Antibody Fv design against endonuclease III

This site on endonuclease III, a DNA repair enzyme from a Bacillota bacterium, posed a problem of mixed chemistry. Its helices and loops interleaved arginines and lysines with aromatic and aliphatic side chains, so a binder had to cover nonpolar surface without leaving buried charges unpaired. All structures and binding effects here were computed, not measured, and may be mistaken.

Target sequence: MSLAGVGNKTANVIRAEVFKIPEIPVDTHIERISKRLALVRKECNVGEIEKQLKKMIPDDIKIRTHHQMIRFGRYICKAKNPQCKDCQLKLICSFYKKSI

Starting Fv: VH: EVQLVESGAEVKKPGASVKVSCKASGYTFDGYAMHWVRQAPGQRLEWMGWIIIGFGRRKYSQKFQDRVTITRDTSASTAYMELSSLRSEDTAIYYCARDYFDEDDDDDDNYGYGLDYWGQGTLVTVSS VL: QSALTQPASVSGSPGQSITISCTGTSSDVGDIEDVSWFQQHPGKAPKLMLYDVSKRSSGVSSRFSGSKSGNTASLTISGLQAEDEADYYCSSLDSNSESVFGGGTKLTVL

The two are predicted to dock like this:
């Protein structure tokens, strides 16, 4: 379903929250996390990230994964002062390994 | 409707421990974080720590980190805060509070952040 | 040590506007980006009034507004009413992912 006149991020949130369609809205936290964990290439734009995450994550957990990724980005994998010492993924994280 | 219901008031002796529960309903429990905040009589709000429910990661205030343990049971939609080696100055109301982020924010720098739902508070009295 | 400083008290008469400040006092919170404001009446849990500096929580009157200048956030209450008499706390998630509360401001309506 296409919602004319709305941005891609807003349309995906409406699909996920209102229509319960398995979408993963990509915001600045999701973009940062996806690139730091090398889930996507650093050059990917928001639309490319959405497409790739949509393939990787099973439909039945997409809403839960989105909420969890936001908390991960806000509390742990922050834009400023990432809390890598508290990160359970630091041993597999290419961003952390490069920043040592 | 989102609700956070805490366990009942407790009376403890110095040196004991207390474990306060916070049962959540009306939302996807493991998609959020839970904060614990206390308030001694006539005093300011004092943050104790948080737990990211889905990951189980915790962060404690430096003041409490040697005595506080925050846990959760996702199957029961319940968060817990345990404070050990109680003293009289630990007499306070203990609150659980859910985090909130405004997912519609297009600002590249920040989401809106808040603690939008609070438990009713659990009075813990420590007296000899 | 508190990284958010609020005045201990403010007062105003019904119908006036008052402002409560919240200033970051350390490098960890000197860049106040995501300030929230809580109202607390005696014997009650805190209530979220504003988040993200200026966004009102659901059901909060437009008499409550927020702003930020430098490392100081402000809560303004216009058209002051008796029921606005309460304690007000600012809060932020700091750069170390610790939640920080200001010391609170007692608002008295004269």
């Amino acid at each position: 379903m296409s919602l004319a006149g709305v941005g891609n991020k807003t349309a995906n949130v409406i699909r996920a929250e209102v229509f319960k369609i398995p979408e993963i809205p990509v915001d600045t936290h999701i973009e940062r996390i996806s690139k730091r964990l090398a889930l996507v290439r650093k050059e990917c734009n928001v639309g490319e990230i959405e497409k790739q995450l949509k393939k990787m994550i099973p439909d039945d957990i997409k809403i839960r994964t989105h909420h969890q990724m936001i908390r991960f980005g806000r509390y742990i994998c922050k834009a400023k002062n990432p809390q890598c010492k508290d990160c359970q993924l630091k041993l597999i994280c290419s961003f952390y390994k490069k920043s040592i | 409707e989102v609700q956070l219901v805490e366990s009942g008031a407790e009376v403890k002796k110095p040196g004991a421990s207390v474990k306060v529960s916070c049962k959540a309903s009306g939302y996807t429990f493991d998609g959020y974080a839970m904060h614990w905040v206390r308030q001694a009589p006539g005093q300011r709000l004092e943050w104790m720590g948080w737990i990211i429910i889905g990951f189980g990661r915790r962060k404690y205030s430096q003041k409490f980190q040697d005595r506080v343990t925050i846990t959760r049971d996702t199957s029961a939609s319940t968060a817990y805060m345990e404070l050990s080696s109680l003293r009289s100055e630990d007499t306070a109301i203990y609150y659980c509070a859910r985090d909130y982020f405004d997912e519609d924010d297009d600002d590249d720098d920040n989401y809106g952040y808040g603690l939008d739902y609070w438990g009713q508070g659990t009075l813990v009295t420590v007296s000899s | 040590q508190s990284a958010l400083t609020q005045p201990a008290s403010v007062s105003g008469s019904p119908g006036q506007s008052i402002t409560i400040s919240c200033t970051g006092t350390s490098s960890d919170v000197g860049d106040i980006e995501d300030v929230s404001w809580f109202q607390q009446h005696p014997g009650k849990a805190p209530k979220l009034m504003l988040y993200d500096v200026s966004k009102r929580s659901s059901g909060v009157s437009s008499r409550f507004s927020g702003s930020k200048s430098g490392n100081t956030a402000s809560l303004t209450i216009s058209g002051l009413q008796a029921e606005d008499e309460a304690d007000y706390y600012c809060s932020s998630l700091d750069s170390n992912s610790e939640s920080v509360f200001g010391g609170g401001t007692k608002l008295t309506v004269l």

Residues were numbered sequentially along each chain, not by an antibody scheme. The starting Fv had no reliably modelled binding mode.

Round 1. The predicted binding call for heavy-chain Arg57 to Gln was a gain. The Fv now took a defined position, with this CDR-H2 glutamine against target Ile76 and Gln88 and hydrogen-bonded to the backbone of target Asp86. A neutral amide probably suited the basic surface better than another positive charge. The variant became the running best.

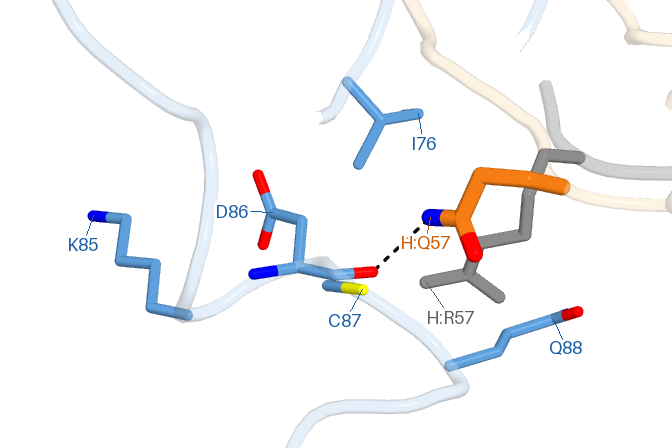
Heavy-chain Arg57 to Gln near target Ile76, Asp86 and Gln88, with the old side chain gray, the new one orange and target residues blue. Each close-up shows one of several predicted models, with close polar atoms joined by dashes; the text goes by what most predictions agree on, which may be fewer bonds.

Round 2. Scoring light-chain Ser97 to Ile suggested much poorer predicted binding. The CDR-L3 serine had lain against target Tyr75, hydrogen-bonding to its backbone and to target Lys78. With isoleucine, which is bulkier and lacks a hydroxyl, no dependable complex emerged. Serine stayed.

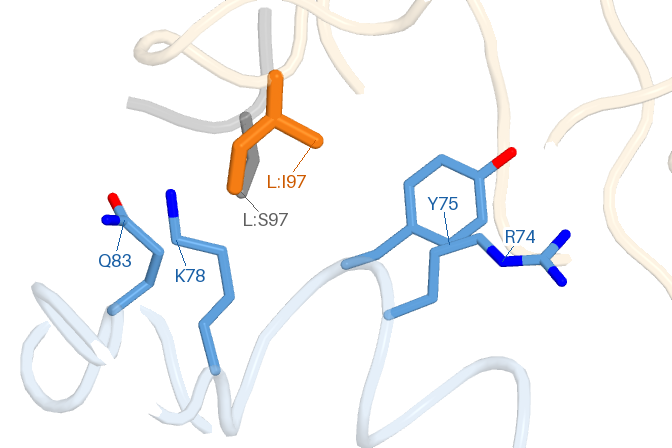
Light-chain Ser97 to Ile beside target Tyr75 and Lys78.

Round 3. Heavy-chain Gln57 to Met was logged, and predicted affinity worsened. The model no longer placed the Fv with confidence, perhaps because methionine could not replace the amide's hydrogen bond to the target Asp86 backbone. Glutamine was kept.

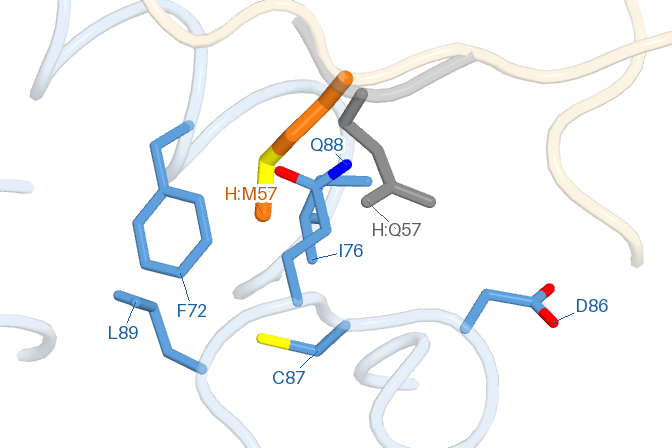
Heavy-chain Gln57 to Met, laid onto the earlier pose, near target Ile76, Asp86 and Gln88.

Round 4. Carrying heavy-chain Asp30 to Glu, the modelled complex appeared about as stable as the running best. The longer CDR-H1 acid preserved the packing and salt bridge with target Arg64. Its backbone hydrogen bond to target Gln68 disappeared, as did a hydrogen bond from heavy-chain Glu103 to target His67, at little apparent cost. The mutation was not adopted.

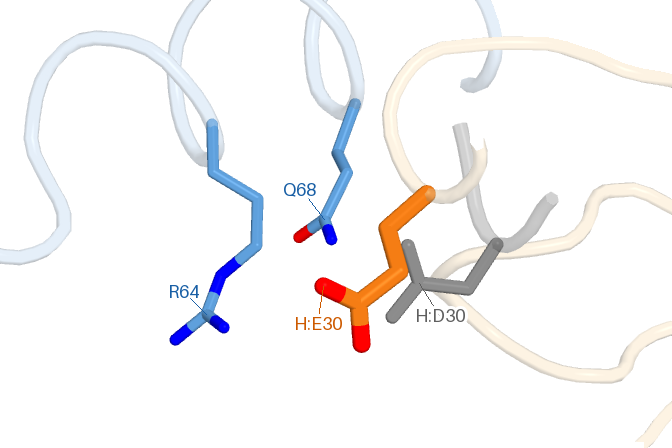
Heavy-chain Asp30 to Glu with target Arg64 and Gln68.

Round 5. With the running best as the baseline, light-chain Leu93 to Val left predicted affinity about level. Leucine in CDR-L3 had packed against target Tyr75, whereas the shorter valine only grazed target Lys78. Heavy-chain contacts also shifted, with Asp99 gaining a salt bridge to target Arg74 and Phe101 leaving target Ile70 and Arg71, so gains and losses may have cancelled. Leucine remained.

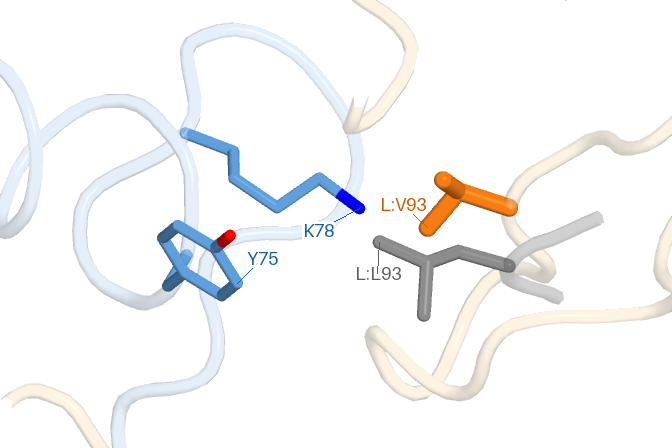
Light-chain Leu93 to Val near target Tyr75 and Lys78.

Round 6. Within the binder, heavy-chain Phe101 to Tyr increased predicted affinity. The CDR-H3 phenylalanine had rested on target Ile70, Arg71 and Arg74. Tyrosine lay instead against target His66, His67 and Ile70 and hydrogen-bonded to His66, suggesting that the hydroxyl anchored the ring in a better place. Heavy-chain Asp99 also gained a salt bridge to target Arg74. This became the running best.

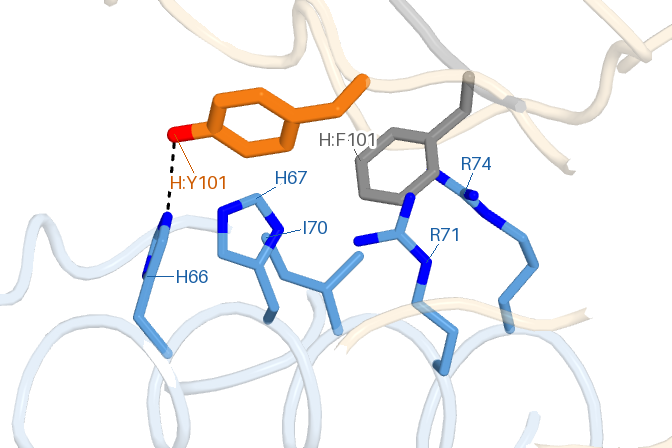
Heavy-chain Phe101 to Tyr among target His66, His67, Ile70, Arg71 and Arg74.

Round 7. The predicted call for heavy-chain Asp99 to Ile was a large loss of binding. This CDR-H3 aspartate had formed salt bridges with target Arg71 and Arg74 and a hydrogen bond with target Tyr75. The variant gave no credible binding mode, probably because a hydrocarbon side chain left those arginines uncompensated. It was discarded.

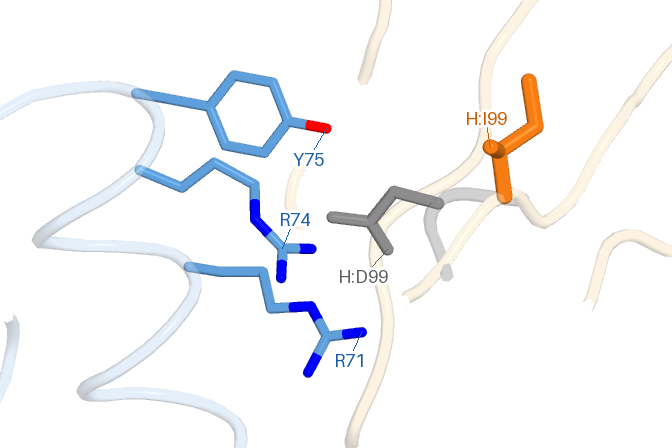
Heavy-chain Asp99 to Ile, laid onto the earlier pose, with target Arg71, Arg74 and Tyr75.

Round 8. Scoring light-chain Glu33 to Tyr together with light-chain Leu93 to His suggested poorer predicted binding. In CDR-L1, tyrosine gave up the salt bridge to target Lys80 and found no lasting partner. The histidine lost leucine's packing on target Tyr75, and heavy-chain Asp99 lost its bridge to target Arg74. Weaker charge pairing was a plausible cause, but neither mutation was tested alone. Both were dropped.

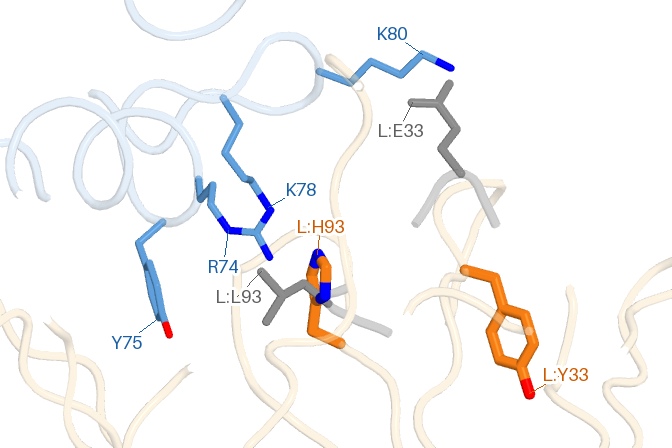
Light-chain Glu33 to Tyr and Leu93 to His near target Tyr75, Lys78 and Lys80.

Round 9. Heavy-chain Asp30 to Leu was logged, and predicted affinity was roughly maintained. Leucine gave up the salt bridge but still packed against target Arg64 and kept the backbone hydrogen bond to target Gln68. Taken with round 4, this implied that packing could suffice here without a charge. Aspartate stayed.

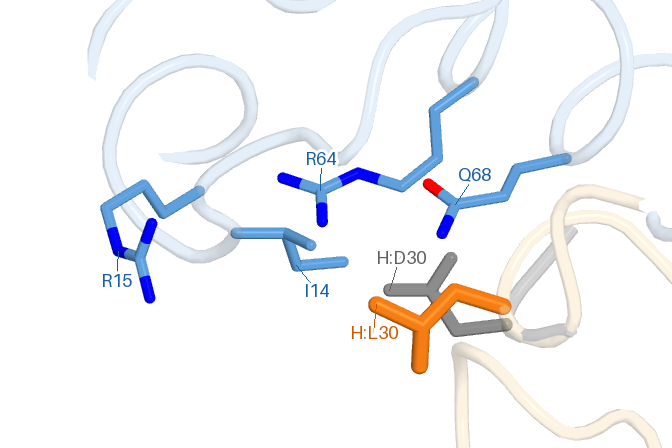
Heavy-chain Asp30 to Leu near target Arg64 and Gln68.

Round 10. Carrying heavy-chain Tyr111 to Asp, the modelled complex appeared more stable than the running best. The CDR-H3 tyrosine had packed against target His29 and hydrogen-bonded to it through the backbone. Aspartate instead touched and hydrogen-bonded to target Thr28, but sat near the like charge of target Asp27. These contacts did not clearly explain the gain, though the site's overall positive charge may have helped. The mutation was carried forward.

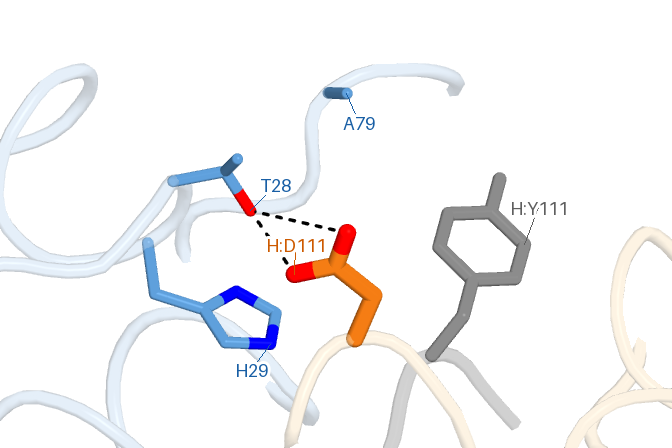
Heavy-chain Tyr111 to Asp beside target Thr28 and His29.

Round 11. Against the running best, light-chain Ser95 to Asn kept predicted affinity near baseline. Both residues packed against target Asn81 and made a backbone hydrogen bond to target Gln83. Asparagine added a hydrogen bond to target Asn81, which may merely have replaced one to water. Serine was retained.

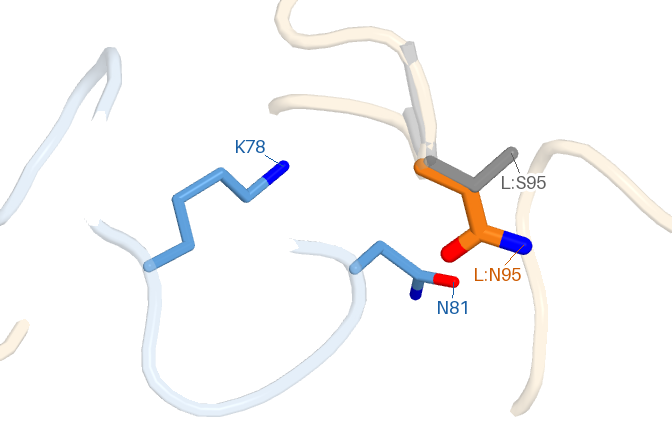
Light-chain Ser95 to Asn near target Lys78 and Asn81.

Round 12. Heavy-chain Gln57 to Met, repeated in the current binder, decreased predicted affinity. This time the complex was defined, with methionine against target Phe72, Ile76, Cys87 and Gln88. The hydrogen bond to the target Asp86 backbone was gone, as was that from heavy-chain Tyr101 to target His66. Broader nonpolar contact apparently did not repay the polar losses, so glutamine stayed.

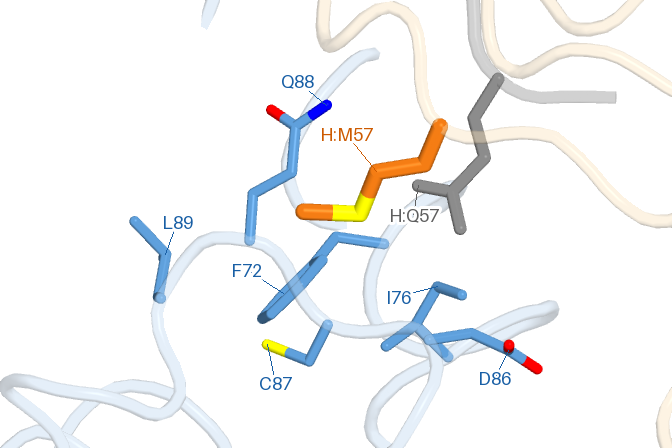
Heavy-chain Gln57 to Met among target Phe72, Ile76, Asp86, Cys87 and Gln88.

Round 13. The predicted binding call for heavy-chain Tyr32 to Phe with heavy-chain Gly56 to Asp was a gain. Phenylalanine in CDR-H1 covered target His67 and Arg71 as tyrosine had, while position 56 in CDR-H2 made no persistent contact before or after. Shedding a hydroxyl might have eased burial, or the added acid might have attracted the basic target from a distance, but neither could be credited alone. Both entered the running best.

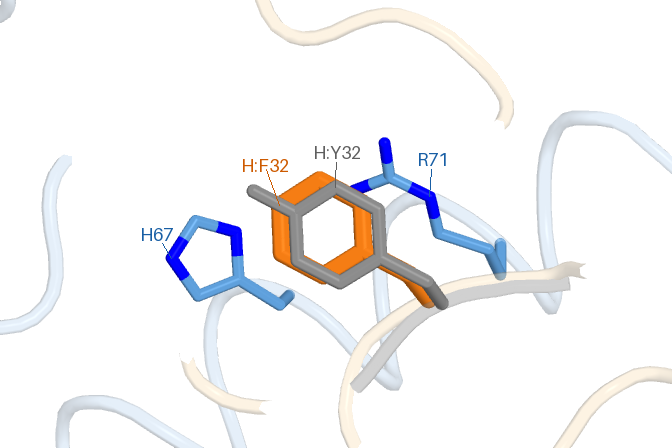
Heavy-chain Tyr32 to Phe, from the round that also changed Gly56 to Asp, with target His67 and Arg71.

Round 14. Scoring heavy-chain Tyr101 to Leu suggested poorer predicted binding. Tyrosine had spanned target Val13, His66, His67 and Ile70 and hydrogen-bonded to His66, while leucine only brushed target Arg71. Together with round 6, this pointed to a need for both the ring's reach and its hydroxyl. Tyrosine was kept.

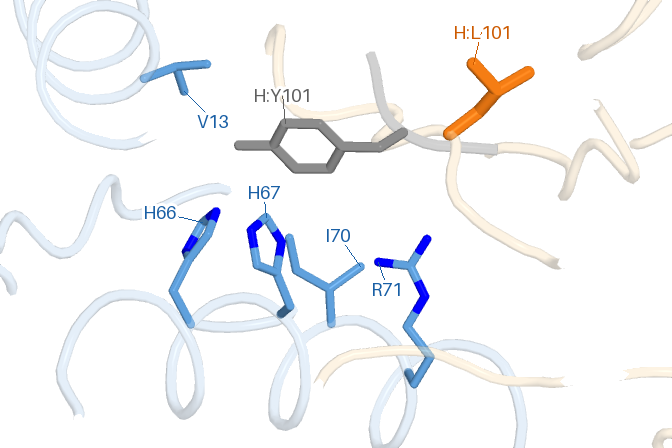
Heavy-chain Tyr101 to Leu with target Val13, His66, His67, Ile70 and Arg71.

Round 15. Light-chain Glu33 to Asp was logged, and predicted affinity held about steady. The shorter acid no longer packed against target Lys80 but preserved the salt bridge, suggesting that charge mattered more than length. Glutamate remained.

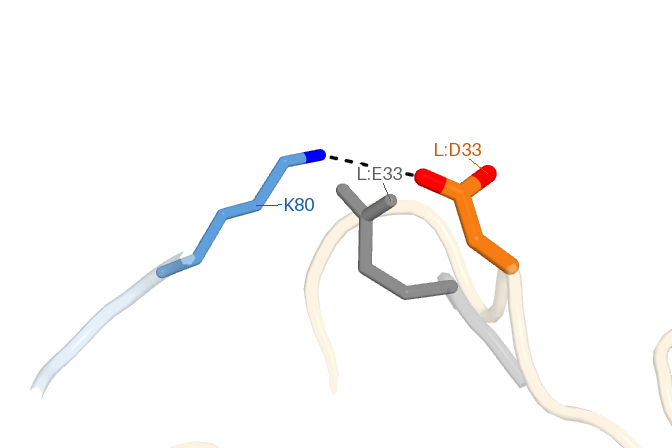
Light-chain Glu33 to Asp beside target Lys80.

Round 16. Carrying heavy-chain Gly31 to Glu, the modelled complex appeared less stable than the running best. The CDR-H1 glycine had skimmed target Arg64, His67, Gln68 and Arg71. Glutamate pressed against target Arg64 and His67 without forming a salt bridge, and heavy-chain Thr28 lost touch with that arginine. The spot was probably too tight for this side chain, and glycine stayed.

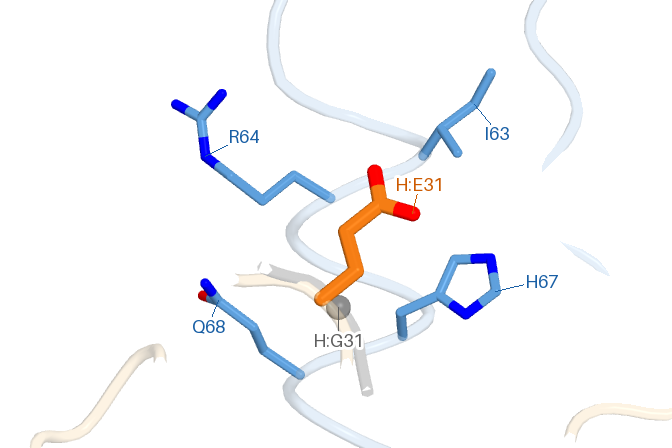
Heavy-chain Gly31 to Glu near target Arg64, His67 and Gln68.

Round 17. Relative to the running best, heavy-chain Ile52 to Val with heavy-chain Phe55 to Ile sharply lowered predicted affinity. In CDR-H2, Ile52 had covered target Tyr75 and Ile76, and Phe55 had covered target Gln68 and Phe72. With both shrunk, the Fv could not be placed reliably. The nonpolar patch was probably underfilled, though each mutation's share was unknown. Neither was kept.

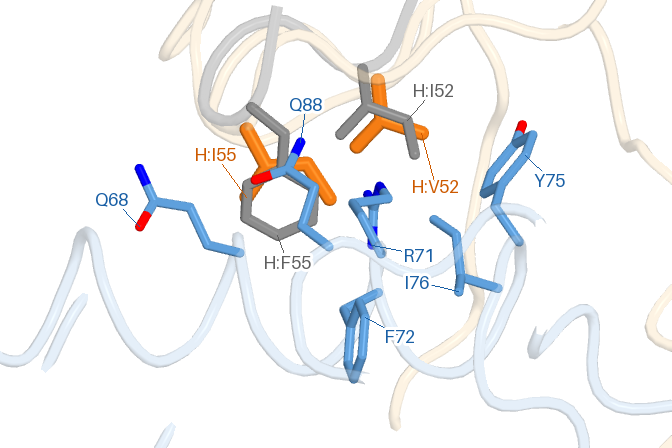
Heavy-chain Ile52 to Val and Phe55 to Ile with target Gln68, Phe72, Tyr75 and Ile76.

Round 18. Within the binder, light-chain Asp94 to Lys did not appreciably alter predicted affinity. Both residues hydrogen-bonded to target Lys78 through their own backbone, which probably explained why a charge reversal was tolerated. The mutation was not adopted.

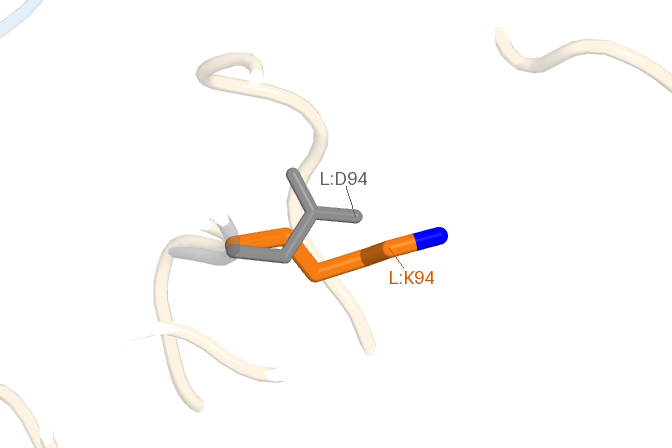
Light-chain Asp94 to Lys, with no target residue close enough to be drawn.

The best design overall came from round 13 and carried the heavy-chain mutations Tyr32 to Phe, Gly56 to Asp, Arg57 to Gln, Phe101 to Tyr and Tyr111 to Asp. Its predicted binding was far better than that of the start, with moderate confidence in the modelled interface.

Final Fv: VH: EVQLVESGAEVKKPGASVKVSCKASGYTFDGFAMHWVRQAPGQRLEWMGWIIIGFDQRKYSQKFQDRVTITRDTSASTAYMELSSLRSEDTAIYYCARDYYDEDDDDDDNDGYGLDYWGQGTLVTVSS VL: QSALTQPASVSGSPGQSITISCTGTSSDVGDIEDVSWFQQHPGKAPKLMLYDVSKRSSGVSSRFSGSKSGNTASLTISGLQAEDEADYYCSSLDSNSESVFGGGTKLTVL

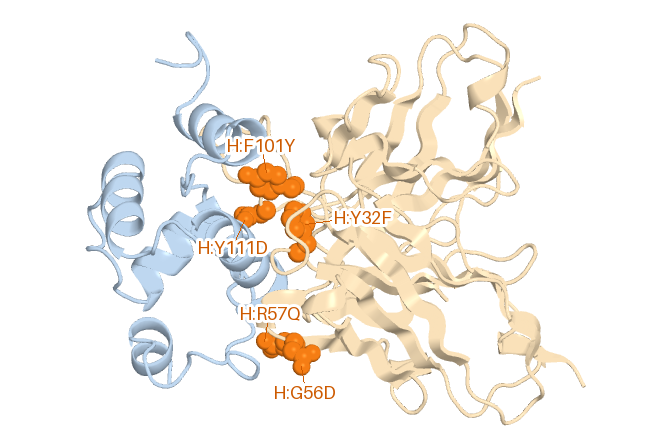
The final complex, with the target pale blue, the binder pale orange and side chains differing from the start shown as orange spheres.

The predictions favored a binder centered on the target helix running from Arg64 to Ile76. They called for an acid at heavy-chain 99 to pair with target Arg71 and Arg74, a tyrosine at heavy-chain 101 to reach target His66, and a neutral amide at heavy-chain 57 for the target Asp86 backbone. Large nonpolar residues at heavy-chain 52 and 55, judged as a pair, suited target Phe72, Tyr75 and Ile76, while a small hydroxyl at light-chain 97 suited target Tyr75 and Lys78. Aspartate was preferred to tyrosine at heavy-chain 111, and either acid served at light-chain 33 opposite target Lys80. Heavy-chain 30 and light-chain 94 and 95 tolerated the substitutions tried. The predictions argued against swapping the key polar anchors for hydrophobic side chains, shrinking the CDR-H2 pair, or crowding heavy-chain Gly31 with an acid simply because the target was basic.